Designing a minibinder against a bacterial thioesterase domain

The starting design is an 80-residue minibinder that lays its first strand alongside a strand of the target, a thioesterase domain-containing protein from bacteria.

Target: MPSEYKLRRRVQFYETDVAGIVHFSWFFRYMEEAEHALWREAGLSIHPPESDIGWPRVAASCDFHGALRFEDEFDVSIRVEAVTRKTIRYACLLTRGDTKIATGSLTIACVRKRPNQSMESIEIPADIAARFQVSSHE

Starting binder: QSPNDPPERRLEMWYNERGERVWRLIYARGDVRIEVIVTRDRVVFTISIGDESLRFEGPASLADEAFDLAERLVQLLDAQ

The backbones of binder R9, L11 and M13 hydrogen bond with those of target F64, C62 and A60, respectively. Beside this pairing, target F24, F28 and F64 form an aromatic patch, which the binder meets with R9 and L11, with W23 from its second strand and with E71 from its helix. Binder R10 forms a salt bridge with target D63.

All structures and effects described here come from computation, and none was measured in an experiment. Each trial is compared with the reference, the best design up to that point, which is initially the starting design.

1. What does Y15L do on the binder's first strand, where the tyrosine rests against target V58? The design scores above the start and becomes the reference. Leucine touches the same valine, so the contacts do not explain the gain, although a smaller side chain without a hydroxyl may sit more easily on this nonpolar spot.

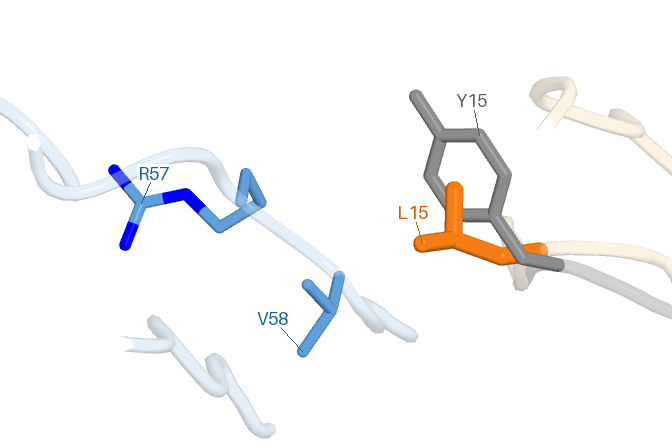
Y15L is shown beside target R57 and V58, with the old side chain in gray, the new one in orange and target residues in blue, as in all the close-ups. The close-ups each come from a single predicted structure, whose polar contacts are dashed; the description keeps to bonds found in a majority of the models.

2. Binder R10, on the same strand, lies against target D63 and forms a salt bridge with it, so what follows from R10H? The modelled interface deteriorates, and R10 stays. Histidine hydrogen bonds to D63, but the salt bridge and the snug side-chain contact are gone. A shorter, mostly uncharged residue is probably a weaker partner for the aspartate.

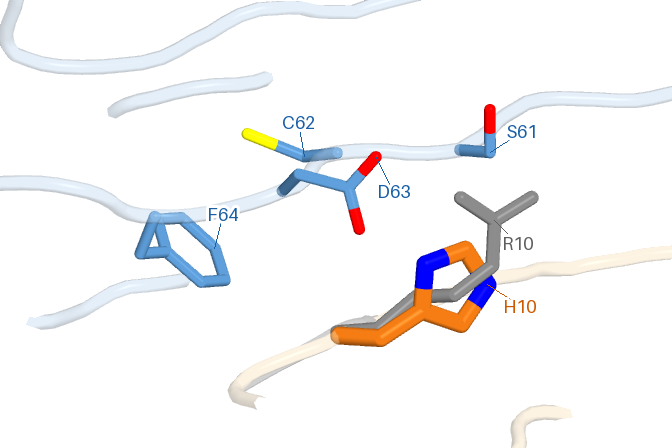
R10H is shown with target S61, C62, D63 and F64.

3. How does E71Q fare in the binder's helix, where the glutamate touches target F24 and lies near the like charge of target D17? It brings a predicted gain and joins the reference. Glutamine hydrogen bonds to D17 and to the backbone of F24, and it lies against both F24 and target H23. Binder D68 also gains a hydrogen bond to H23. The likely reason is that an amide of nearly the same shape replaces a repulsion with a hydrogen bond donor.

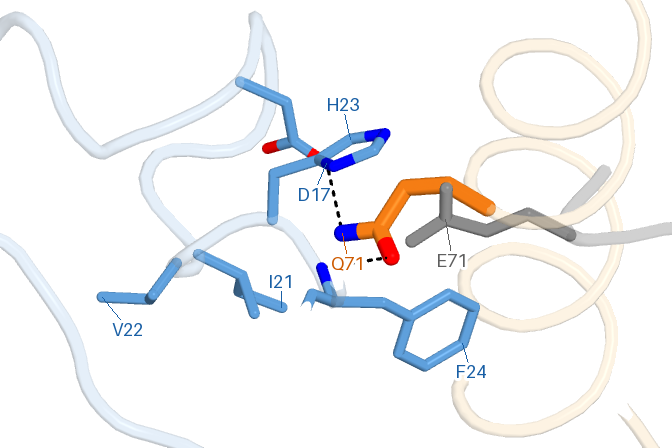
E71Q is shown with target D17, I21, V22, H23 and F24.

4. Does Q1N matter at the tip of the binder's opening loop, where the glutamine has no lasting contact with the target? The design scores about level with the reference, so the change is dropped. Asparagine finds no partner either, which presumably leaves the interface indifferent to the length of this amide.

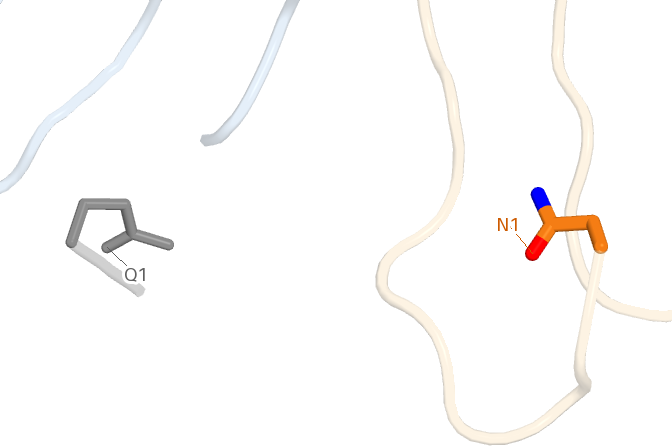
Q1N is shown with the old binder laid onto the new pose and no target residue near enough to draw.

5. What about M13I, where the binder's methionine stretches along target R57, V58 and A59 while its backbone pairs with A60? The predicted loss is large, and M13 is retained. Isoleucine preserves the backbone hydrogen bond, but its side chain meets target F28 and A60 and leaves the stretch from R57 to A59. Binder E12 also loses its contact with target S61. Both residues are hydrophobic, so shape is the likely cause: isoleucine branches close to the backbone and lacks methionine's flexible reach.

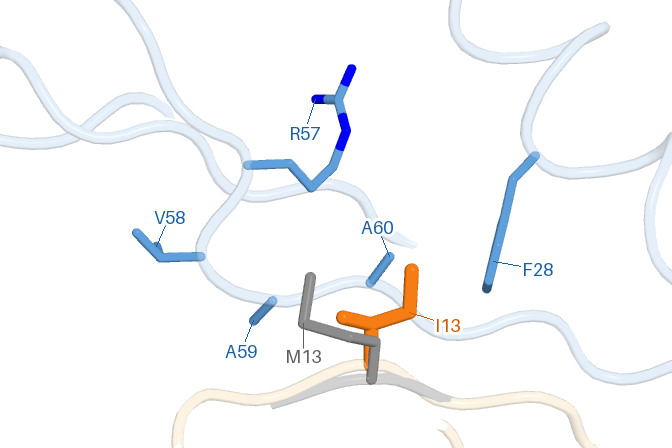
M13I is shown with target F28, R57, V58, A59 and A60.

6. On the binder's second strand, R21 only grazes target R57, so what comes of R21A? The modelled interface is essentially unchanged, and the reference keeps R21. Alanine makes no steady contact with the target. A glancing encounter between positively charged side chains probably offers little to lose.

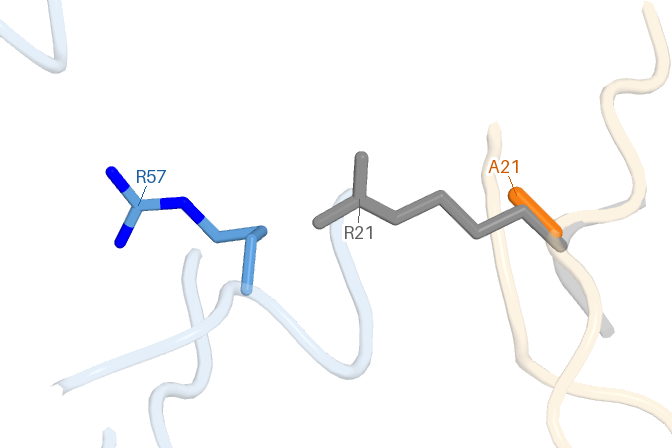
R21A is shown with target R57.

7. Binder E12 sits in the paired strand and leans on target S61, so how does E12Q compare? It is expected to make little difference and is not adopted. Glutamine just brushes target A60 and S61. This suggests that neither the negative charge nor the closer contact with the serine contributes much.

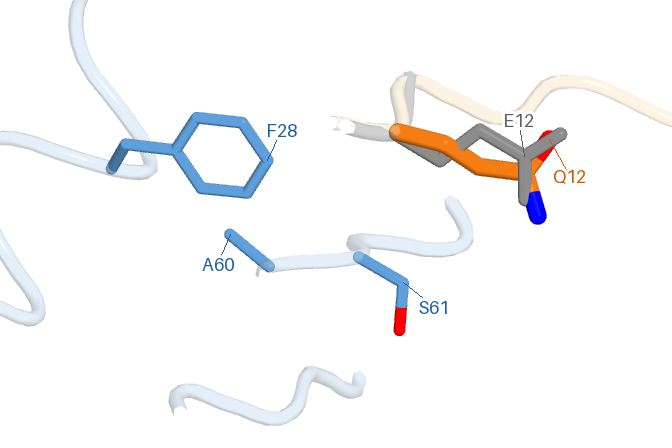
E12Q is shown with target F28, A60 and S61.

8. What happens when Q1D and E12D come together, the first at the binder's unattached tip and the second beside target S61? The pair scores below the reference and is discarded. D1 has no steady partner, and D12 only skims target A60 and S61. Glutamine loosens the same contact without a penalty, so the contacts do not explain this loss. Aspartate's poor fit to strands could play a part, but neither change is tested alone.

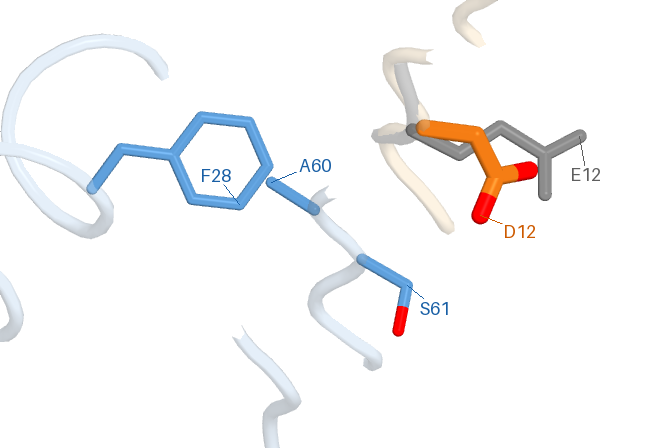
E12D is shown with target F28, A60 and S61.

9. How does Q1T affect the binder's first residue, which still holds no contact with the target? Neither a gain nor a loss is predicted, and Q1 remains. Threonine stays clear of the interface, as asparagine does. Small, neutral polar residues seem interchangeable with glutamine here.

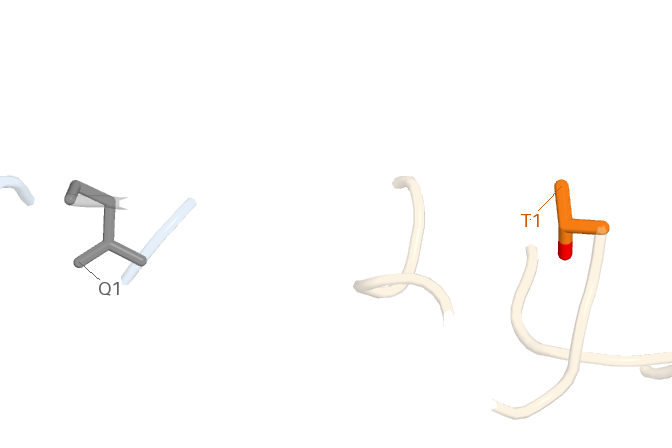
Q1T is shown with the old binder laid onto the new pose and no target residue within drawing range.

10. What is the joint effect of E8Y and L11A, given that binder E8, in the opening loop, has no steady contact in the reference, while L11 lies against target F28 and F64 and pairs its backbone with C62? The modelled interface improves greatly, and both changes enter the reference. Y8 nestles among target I21, F24, F27 and F64 and hydrogen bonds to the backbone of V22. A11 keeps the contacts that leucine had. Binder P6 now settles against target F64, G66 and A67, while binder R9 loses its side-chain contact with F64, and binder D68 and Q71 let go of target H23. A plausible reading is that the tyrosine fills an aromatic pocket and anchors the loop, with alanine perhaps making room, but this trial cannot divide the credit.

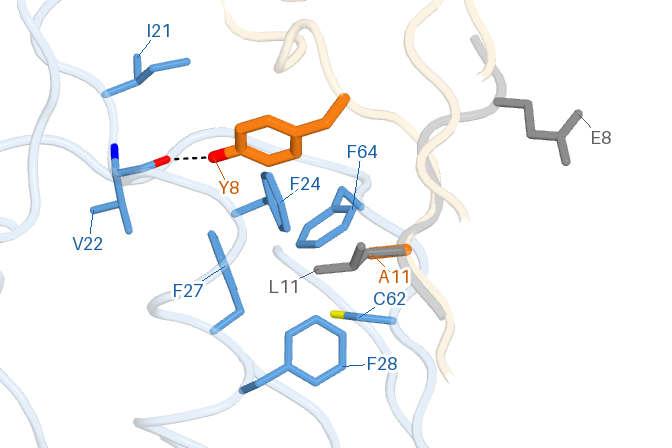
L11A and E8Y are shown with target I21, V22, F24, F27, F28, C62 and F64.

11. Does reversing a charge with R72E matter in the binder's helix, where the arginine has no lasting partner on the target? The score hardly moves, and the change is left out. Glutamate makes no steady contact either, although elsewhere binder R21 gains a hydrogen bond to the backbone of target R57. Unlike its neighbour at 71, this position appears too far from a partner for its charge to count.

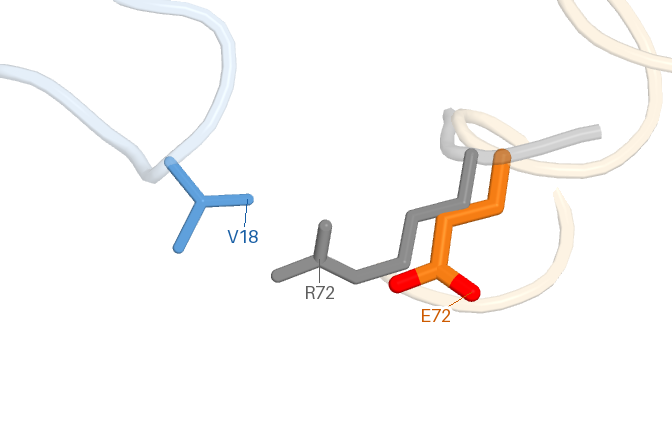
R72E is shown with target V18.

12. Binder N4, in the opening loop, forms a backbone hydrogen bond with the backbone of target A67, so what does N4E do? The modelled interface holds steady, and the reference keeps N4. Glutamate makes the same bond. Since that contact uses only main-chain atoms, the choice between these side chains probably matters little.

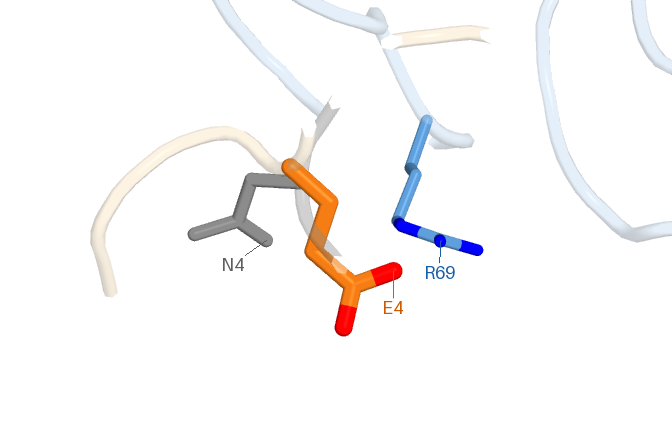
N4E is shown with target R69.

13. How do R10H and L15F work together on the binder's first strand, where R10 forms its salt bridge with target D63 and L15 touches target V58? The combination scores about the same as the reference, and neither change is carried forward. H10 again trades the salt bridge for a hydrogen bond, and F15 stays against V58. R10H alone brings a predicted loss in trial 2, so phenylalanine may be compensating, or the remodelled loop may make the salt bridge less important. With L15F untested alone, these explanations cannot be separated.

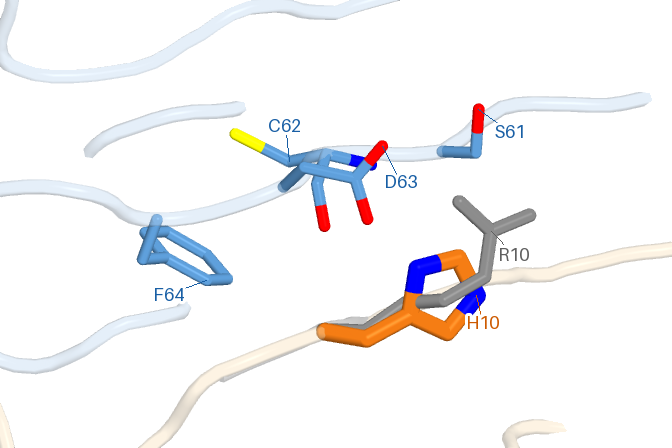
R10H is shown with target S61, C62, D63 and F64.

14. What does E12Q do now that the reference carries Y8 and A11, with binder E12 still resting on target S61? Once more the predicted effect is negligible, and E12 stays. Glutamine makes only light contact with target A60 and S61. The agreement between the two backgrounds supports the inference that this position does not need a charge.

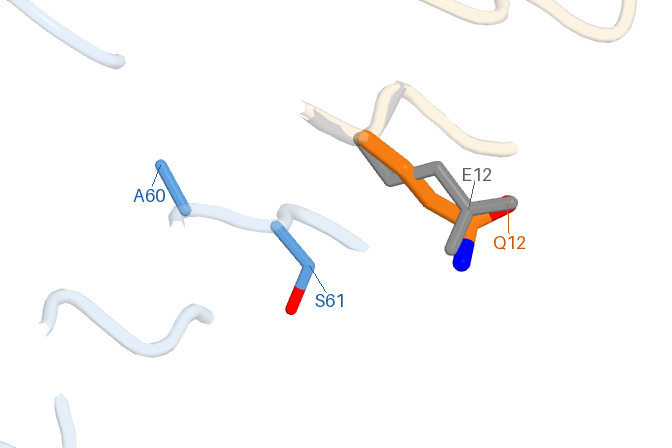
E12Q is shown with target A60 and S61.

15. What follows from Y8H, where the binder's tyrosine sits among target I21, F24, F27 and F64 and hydrogen bonds to the backbone of V22? This change is expected to hurt, so Y8 is kept. Histidine holds no steady contact, and binder P6 comes away from target F64, G66 and A67. Binder R9 regains F64, D68 regains H23 and A11 touches F24, evidently without making up the difference. The smaller, more polar ring seems unable to occupy the pocket, much like the original glutamate. Because A11 is present in both designs, this comparison shows that the tyrosine itself contributes to the predicted interface.

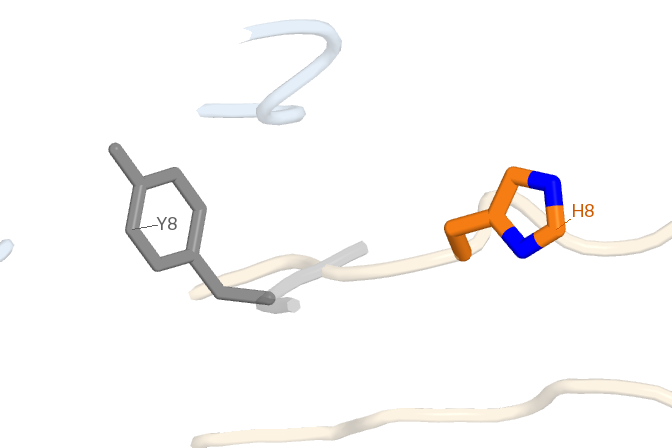
Y8H is shown with the old binder laid onto the new pose and no target residue close enough to draw.

16. How does P6R fare in the binder's opening loop, where the proline lies along target F64, H65, G66 and A67? The result is a predicted loss, and P6 remains. Arginine still touches F64, H65 and G66 and hydrogen bonds to the backbone of F64 and H65, but it no longer meets A67. Binder D5 gains a salt bridge with target R69. These new polar contacts are exposed to competition from water, and they probably fail to repay the loss of proline's rigidity and compact fit.

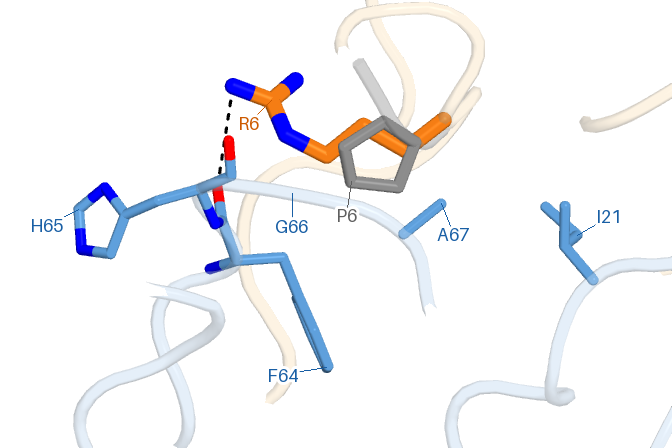
P6R is shown with target I21, F64, H65, G66 and A67.

The best design overall is the one from trial 10, carrying E8Y, L11A, Y15L and E71Q. It scores far above the start, and its interface is predicted with confidence.

Final binder: QSPNDPPYRRAEMWLNERGERVWRLIYARGDVRIEVIVTRDRVVFTISIGDESLRFEGPASLADEAFDLAQRLVQLLDAQ

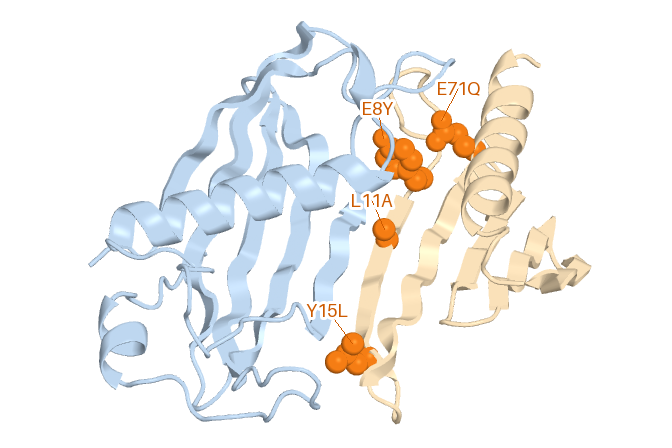
The whole final complex is shown with the target in pale blue, the binder in pale orange and the side chains that differ from the start as orange spheres.

The predictions favor a binder that pairs a strand with target A60, C62 and F64 and covers the aromatic patch beside it. At binder position 8 they favor tyrosine, whose ring fits among target I21, F24, F27 and F64 while it hydrogen bonds to the V22 backbone. Proline at 6 suits the target surface from F64 to A67. Alanine at 11 works alongside the tyrosine, though its own contribution is unknown. Binder W23, L25 and F67 also cover target F24 and F28, but are never varied.

Along the strand, position 13 favors the long, unbranched methionine, and position 15 favors leucine over tyrosine against target V58. Near the target's aspartates, the predictions favor arginine at 10 for D63, although histidine is tolerated in one combination, and a neutral amide at 71 for D17. They argue against isoleucine at 13, histidine at 8, arginine at 6, glutamate at 71, and aspartates at 1 and 12 together. Positions 1, 4, 12, 21 and 72 accept the single changes tried with little predicted effect.